# An antibody Fv against D-alanine–poly(phosphoribitol) ligase subunit 2

The target was D-alanine–poly(phosphoribitol) ligase subunit 2 from Cyanophyceae, or possibly one domain of it. Its site comprised a largely hydrophobic helical face and a neighbouring loop bearing both nonpolar and acidic side chains.

Target sequence: MTAEEIKPKIYSVVLSILPNTTEDQIADDSDIFALGLDSVNAMNLIFQLQDEFGVQFDMGEINLDNFRTVANIEELLKSKQSA

Starting Fv: VH: EVQLQESGPSLVKPSQTLSLTCSVTGDSSGILYLSWIRKFPGNKLEYMGYILYSGGPGYHPSLKSRISITRDTSKNQYYLQLNSVTTEDTATYYCASSGLDVWGAGTTVTVSS VL: DIVLTQSPATLSVTPGDSVSLSCRASQSVDKYLHWYQQKSHESPRLLIKYADQLASGIPSRFSGSGSGTDFTLSINSVETEDFGMYFCQQDKSNFFTFGGGTKLEIK

The predicted pose of the binder on its target:
């Protein structure tokens, strides 16, 4: 998967998890937890990202630092694909 | 902010099961998994395992025949069981939040006859 | 398991000195290396995350560097409250491991 294909897929997954958030309310640096992500739907987001991108996140990667924003998620996914 | 507190017996006899509880108070909305760690006499730290918020646990291979990590989301509590303890299990036991950012105060358990 | 080797085991210094603590991993952990402080009768306290990111509330005299297998925690101008144990920890693998620790003590 190319770098140009990663971000649109992230947005698609995030918007599917946050049903009360529209595309114009979220940017690369928006705090997804402030938009309504909690522990339950954060785990759903993580599982859907693993499925969508064909990756397995290590436990050290499963934390708020890596999943707080679309930019954080993109950076993590790029590092998983180039490793 | 979130606070963690371990509780359980301070003395356990060899061959018994050690049972500990981690009670979570405050804002727990960011907990993605909960870990158990122990510190032996001599300051050696050992990661024992975790439980995901979704309920799936993971255990260190050296312990997986004897360890069980569970949770009760309605009580906001997490549990550690360690079966068939020996004196080598004497340690201070900690629970810690995702990324090992917030730790409980720790509870010291002595295994002795 | 990924083995983390810390050196020195003990470091005796005078307040005001600047020091560096080493952590070496048996295989690459990329930047998934974190530093903790533990004082007597206290829980570990996160100092540095991801090799070089200062944790919230930690004084700027603490800093970290490195990637892969060789990592350093630096304390610029040690203060009396800095004495205690320092541990490195990796979470590159699902079974986190800790270094054996460095004791920072007053000379």
């Amino acid at each position: 998967m190319t770098a140009e294909e990663i971000k649109p897929k992230i947005y698609s997954v995030v918007l599917s998890i946050l049903p009360n958030t529209t595309e114009d309310q979220i940017a690369d640096d928006s705090d997804i937890f402030a938009l309504g992500l909690d522990s339950v739907n954060a785990m759903n987001l993580i599982f859907q990202l693993q499925d969508e991108f064909g990756v397995q996140f290590d436990m050290g990667e499963i934390n708020l630092d890596n999943f707080r924003t679309v930019a954080n998620i993109e950076e993590l996914l790029k590092s998983k694909q180039s490793a | 902010e979130v606070q963690l507190q371990e509780s359980g017996p301070s003395l356990v006899k060899p061959s018994q099961t050690l049972s500990l509880t981690c009670s979570v108070t405050g804002d727990s909305s960011g907990i993605l998994y909960l870990s158990w760690i122990r510190k032996f006499p001599g300051n050696k730290l050992e990661y024992m395992g975790y439980i995901l918020y979704s309920g799936g646990p993971g255990y260190h291979p050296s312990l997986k025949s004897r360890i069980s990590i569970t949770r009760d989301t309605s009580k906001n509590q997490y549990y550690l069981q360690l079966n068939s303890v020996t004196t080598e299990d004497t340690a201070t036991y900690y629970c810690a939040s995702s990324g090992l950012d917030v730790w409980g105060a720790g509870t010291t358990v002595t295994v002795s006859s | 398991d990924i083995v983390l080797t810390q050196s020195p085991a003990t470091l005796s210094v005078t307040p005001g000195d600047s020091v560096s603590l080493s952590c070496r991993a048996s295989q690459s952990v990329d930047k998934y290396l974190h530093w903790y402080q533990q004082k007597s009768h206290e829980s570990p306290r996160l100092l540095i995350k991801y090799a070089d990111q200062l944790a919230s509330g930690i004084p700027s005299r603490f800093s970290g560097s490195g990637s892969g297998t060789d990592f350093t925690l630096s304390i610029n101008s040690v203060e009396t409250e800095d004495f205690g144990m320092y541990f490195c920890q990796q979470d590159k693998s699902n079974f986190f491991t800790f270094g054996g620790g460095t004791k920072l003590e007053i000379k």

Numbering ran sequentially along each chain, and binder residues are marked heavy or light. All structures and changes in binding were computed, and none was measured in the laboratory.

## The loop around target Met59

The first step combined light Tyr32Leu, Asp91Ser and Phe95Leu, and was predicted to be detrimental to binding. Light Tyr32 had hydrogen-bonded to and rested against target Glu61, light Asp91 had touched target Gly60, and light Phe95 had made no consistent contact. The variant could not be placed reliably on the target, so the cause remained unclear.

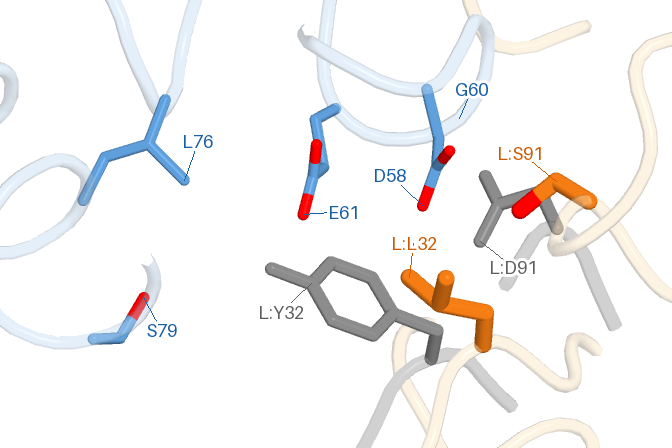
Light Tyr32Leu and Asp91Ser near target Asp58, Gly60 and Glu61, with old side chains gray, new ones orange and target residues blue. The close-ups each come from a single predicted structure, whose polar contacts are dashed; the description keeps to bonds found in a majority of the models.

Introduced into the starting Fv, heavy Tyr33Gly, Tyr50Ile and Leu52Lys compromised the modelled affinity. All three original side chains had lain against target Met59, with heavy Tyr33 also reaching target Ile62. No dependable pose emerged, but removing aromatic rings and adding a charge probably spoiled the methionine's nonpolar surroundings.

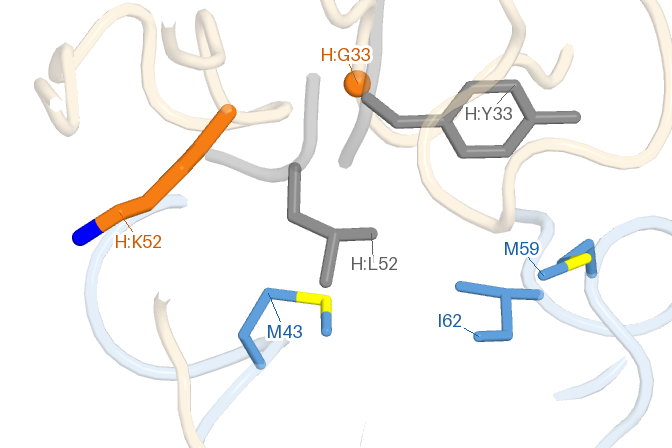
Heavy Tyr33Gly and Leu52Lys beside target Met43, Met59 and Ile62.

I read heavy Leu32Trp with light Asn94Trp as a loss for predicted binding. Heavy Leu32 had contacted target Ile62 and Asn63, while light Asn94 had touched target Met59 and hydrogen-bonded to its backbone. Either tryptophan may have been too bulky, although the variant's placement was too uncertain to show this.

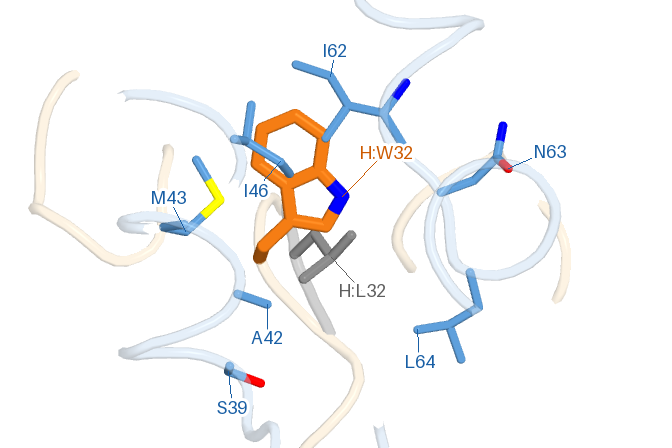
Heavy Leu32Trp, laid onto the earlier design's pose, among target Met43, Ile62, Asn63 and Leu64.

For heavy Leu52Phe and Gly99Gln with light Tyr32Leu, the model expected binding to rise, and this variant became the running best. Whereas heavy Leu52 had met only target Met59, the phenylalanine also reached Met43, Phe47 and Ile62, plausibly filling a hydrophobic hollow between helix and loop. Heavy Gln99 made a new contact with target Asn63, and light residue 32 exchanged its bond to target Glu61 for packing against Asp58 and Gly60.

The gain came although light Lys49 lost its salt bridge to target Asp65, light Asn94 lost its hydrogen bond, and light Asp30 approached the similarly charged target Asp58. Broader nonpolar burial may have outweighed these costs, but no replacement could be credited alone.

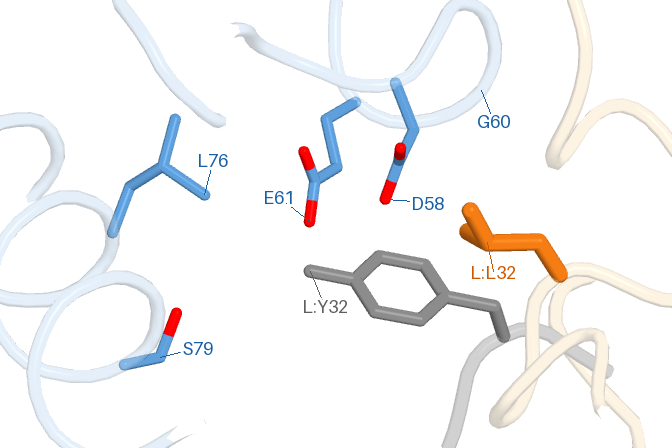
Light Tyr32Leu beside target Asp58, Gly60 and Glu61.

## The helical face and the flanks of the loop

Heavy Leu32Thr with Tyr53Leu was predicted to be severely detrimental relative to the new running best. Heavy Leu32 had nestled among target Met43, Ile62, Asn63 and Leu64, and heavy Tyr53 had covered target Ser39 and Val40. A small polar threonine would seem poorly suited to the leucine's mostly nonpolar niche, but no reliable complex was obtained and the two effects could not be separated.

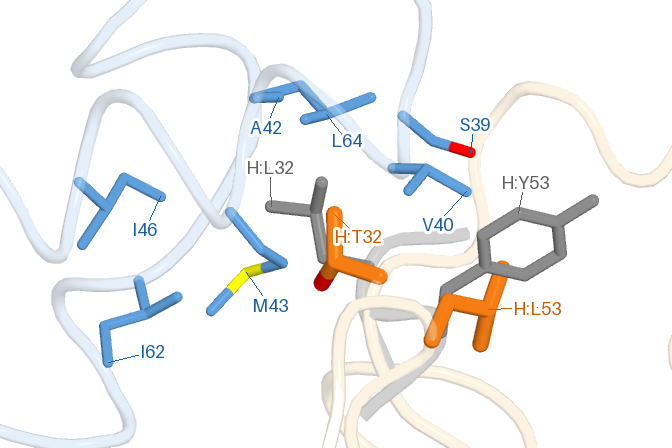
Heavy Leu32Thr and Tyr53Leu near target Ser39, Val40, Met43 and Ile62.

Heavy Leu32Ile and light Tyr50Thr together gave a lower computed affinity. The isoleucine retained target Ile62 and Asn63 but lost Met43 and Leu64, suggesting that shape mattered as well as hydrophobicity. The short threonine gave up the hydrogen bonds that light Tyr50 had made to target Asn63 and the Gly60 backbone. A restored salt bridge between light Lys49 and target Asp65 did not compensate.

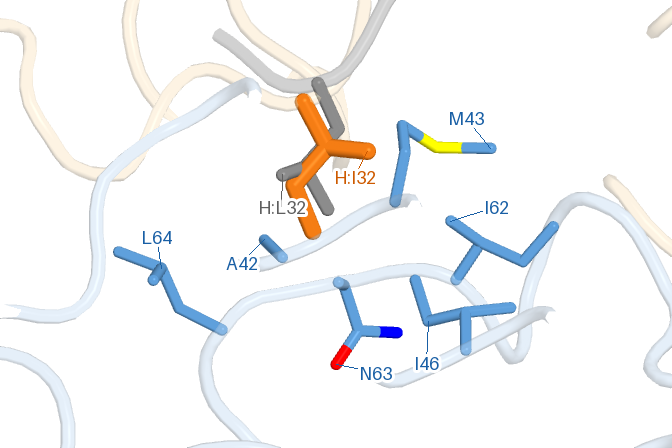
Heavy Leu32Ile among target Met43, Ile62, Asn63 and Leu64.

In my reading, heavy Gly56Ser with light Asp91Ser and Ser93Gly was a gain for predicted binding, and all three were carried forward. Light Ser91 kept the main-chain hydrogen bond to target Gly60 without the aspartate's packing. Light residue 93 still only grazed target Met59, and heavy residue 56 still lacked a steady partner. Elsewhere, heavy Gln99 acquired a hydrogen bond to the backbone of target Ile62. That bond, or the removal of negative charge near an acidic loop, may have helped.

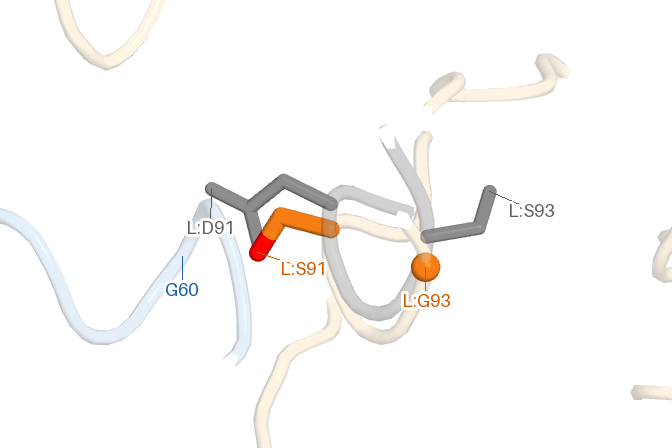
Light Asp91Ser and Ser93Gly near target Gly60.

For heavy Ile31Val with Ser54Arg, binding was expected to fall. Heavy residue 31 brushed target Ser39 in either form, while the arginine leaned on target Val40 in place of the serine's faint contacts with Met43 and Phe47. A long, charged side chain may have been unsuited to this hydrophobic patch.

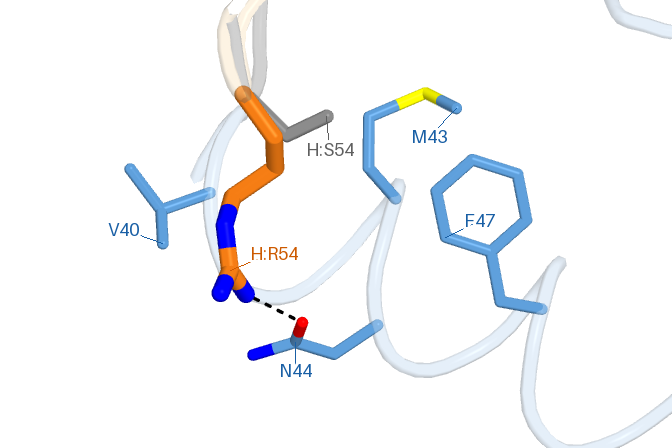
Heavy Ser54Arg beside target Val40, Met43, Asn44 and Phe47.

## The binder's tyrosines and their neighbours

The step combining heavy Tyr33Trp and Tyr53Phe with light Leu32Ala was strongly detrimental to modelled binding. Heavy Tyr33 had hydrogen-bonded to the backbone of target Met59 and pressed against Met59 and Ile62. Heavy Tyr53 had met target Ser39 and Val40, and light Leu32 had spanned target Asp58, Gly60 and Glu61. The variant had no trustworthy pose, so a disrupted fit around the loop was only an inference.

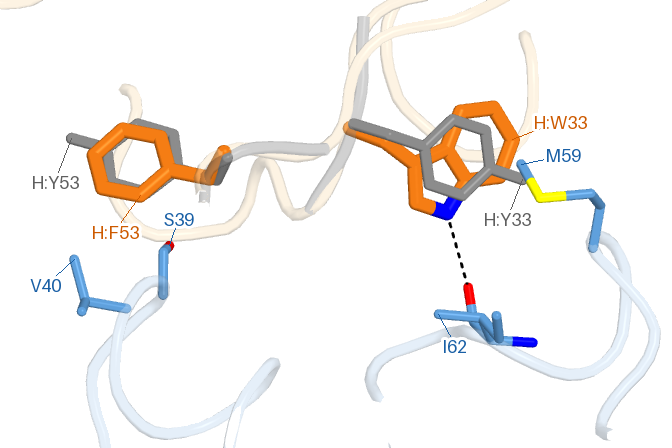
Heavy Tyr33Trp and Tyr53Phe with target Ser39, Val40, Met59 and Ile62.

Introduced into the running best, heavy Tyr33Thr with light Tyr50Leu and Gly93Arg badly compromised the predicted affinity. Both tyrosines had hydrogen-bonded to the target loop, whereas light Gly93 had scarcely reached target Met59. Losing the rings and their well-placed hydroxyls was a plausible cause, although the new contacts could not be established.

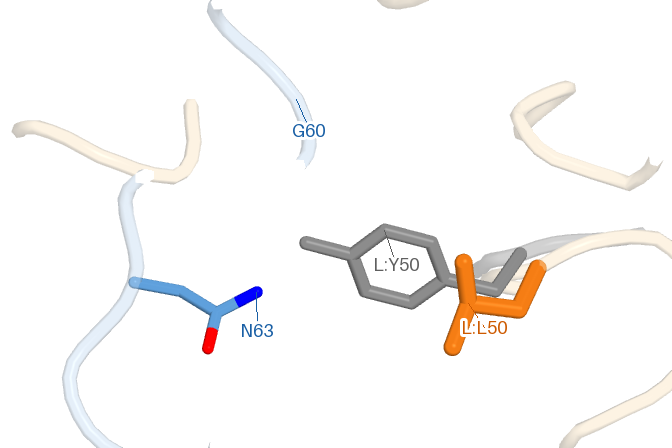
Light Tyr50Leu, laid onto the earlier design's pose, near target Gly60 and Asn63.

I judged heavy Tyr53Leu with light Lys92Asn and Phe96Trp a large loss for computed binding. Light Lys92 had formed a salt bridge with target Asp58, which a neutral asparagine could not reproduce. Light Phe96 had adjoined target Met59, and heavy Tyr53 had lain on the helix. The pose was again uncertain, and although Tyr53Leu had now featured in two large setbacks, neither isolated it.

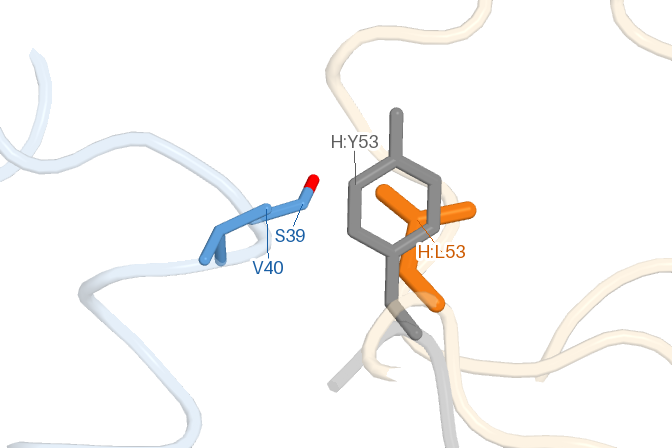
Heavy Tyr53Leu beside target Ser39 and Val40.

For heavy Ile31Ser with light Tyr50Gln and Lys92Arg, the model expected binding to fall sharply. Light Gln50 merely brushed target Asn63, without the tyrosine's hydrogen bonds. Light Arg92 lost the salt bridge to target Asp58 despite keeping the charge, which suggested that geometry mattered there. Heavy residue 31 stayed marginal, and new backbone bonds from light Gly93 to target Asp58 and Met59 did not offset the losses.

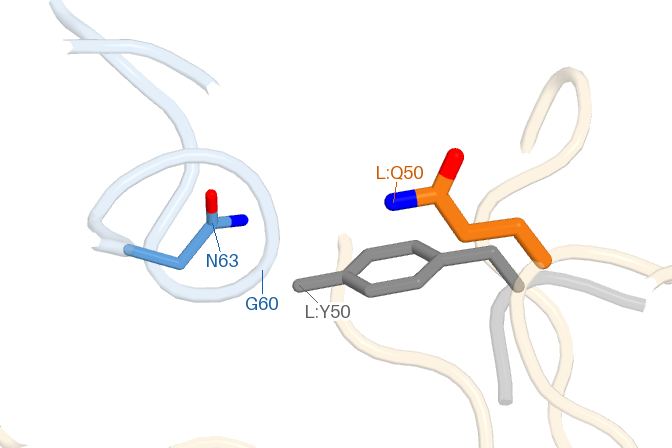
Light Tyr50Gln near target Gly60 and Asn63.

Heavy Ile31His with Tyr50Met was predicted to be highly detrimental. The histidine only skimmed target Ser39 and Leu64, and the methionine preserved the contact with target Met59. However, heavy Tyr33 and Phe52 both lost target Ile62, and Phe52 also lost target Phe47. The ring of heavy Tyr50 may therefore have braced its aromatic neighbours.

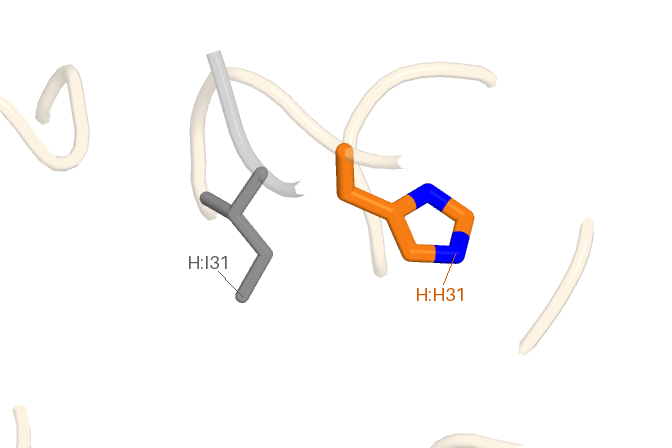
Heavy Ile31His, with no target residue close enough to be drawn.

## CDR-H2 opposite target Val40 and Phe47

Heavy Tyr53Ala and Ser54Thr gave a greatly improved predicted affinity, and the variant became the running best. The alanine kept the tyrosine's contacts with target Ser39 and Val40, so the ring appeared dispensable. The threonine settled against target Val40 and Phe47, where serine had only grazed Met43 and Phe47. Its extra methyl group, beside a smaller neighbour, perhaps allowed a closer fit to the helix, even though heavy Phe52 lost target Ile62 and heavy Ser29 lost a hydrogen bond to target Ser39.

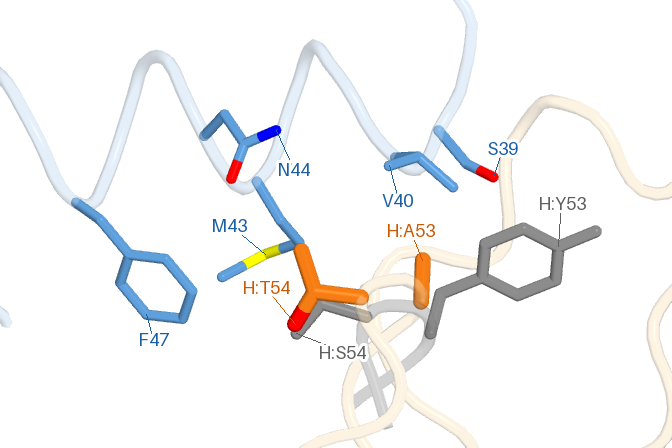
Heavy Tyr53Ala and Ser54Thr beside target Ser39, Val40, Met43 and Phe47.

I regarded heavy Thr54Ser and Asp101Arg with light Ser91Asp as a loss for expected binding. Heavy residue 54 reverted to glancing contacts with the helix, and heavy residue 101 had no steady partner in either form. Light Asp91 kept its backbone bond and regained packing on target Gly60, while heavy Gln99 traded a bond to the backbone of target Ile62 for one to Gly60. Looser helix packing or the restored acid could have contributed.

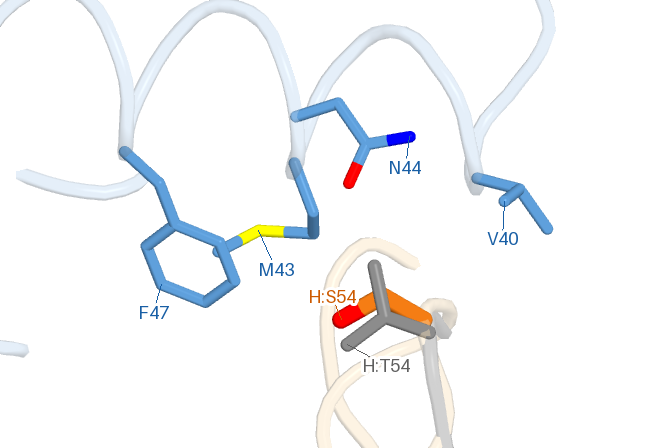
Heavy Thr54Ser near target Val40, Met43, Asn44 and Phe47.

## The interface as a whole

The best design came from the fourteenth step and was predicted to bind far better than the start, with a confidently modelled interface. It carried heavy Leu52Phe, Tyr53Ala, Ser54Thr, Gly56Ser and Gly99Gln, together with light Tyr32Leu, Asp91Ser and Ser93Gly.

Final Fv: VH: EVQLQESGPSLVKPSQTLSLTCSVTGDSSGILYLSWIRKFPGNKLEYMGYIFATGSPGYHPSLKSRISITRDTSKNQYYLQLNSVTTEDTATYYCASSQLDVWGAGTTVTVSS VL: DIVLTQSPATLSVTPGDSVSLSCRASQSVDKLLHWYQQKSHESPRLLIKYADQLASGIPSRFSGSGSGTDFTLSINSVETEDFGMYFCQQSKGNFFTFGGGTKLEIK

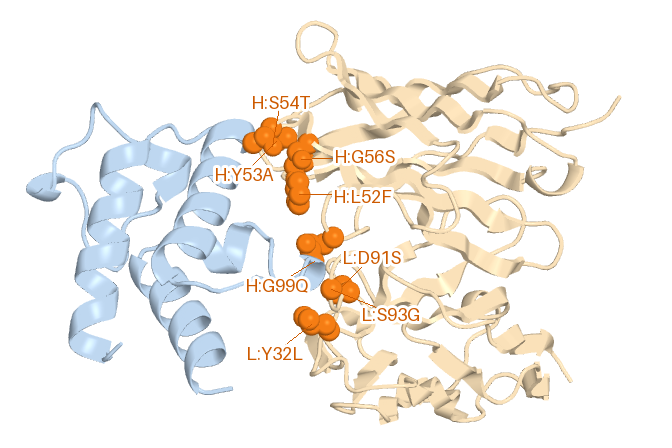
The whole final complex, with the target pale blue, the binder pale orange and side chains that differ from the start as orange spheres.

The predictions favoured an aromatic enclosure for target Met59, built from heavy Tyr33, Tyr50 and Phe52 and light Phe96, with heavy Leu32 bridging helix and loop. Opposite target Val40 and Phe47, they preferred compact side chains, alanine and threonine, at heavy 53 and 54. Along the loop they favoured hydrogen bonds from light Tyr50 and heavy Gln99, a lysine at light 92 to pair with target Asp58, and a small neutral residue at light 91.

The changes to avoid were replacing the loop-facing tyrosines at heavy 33, heavy 50 and light 50, reshaping heavy Leu32, and placing charge at heavy 52 or 54. Because every step combined replacements, these preferences for individual positions remained inferences.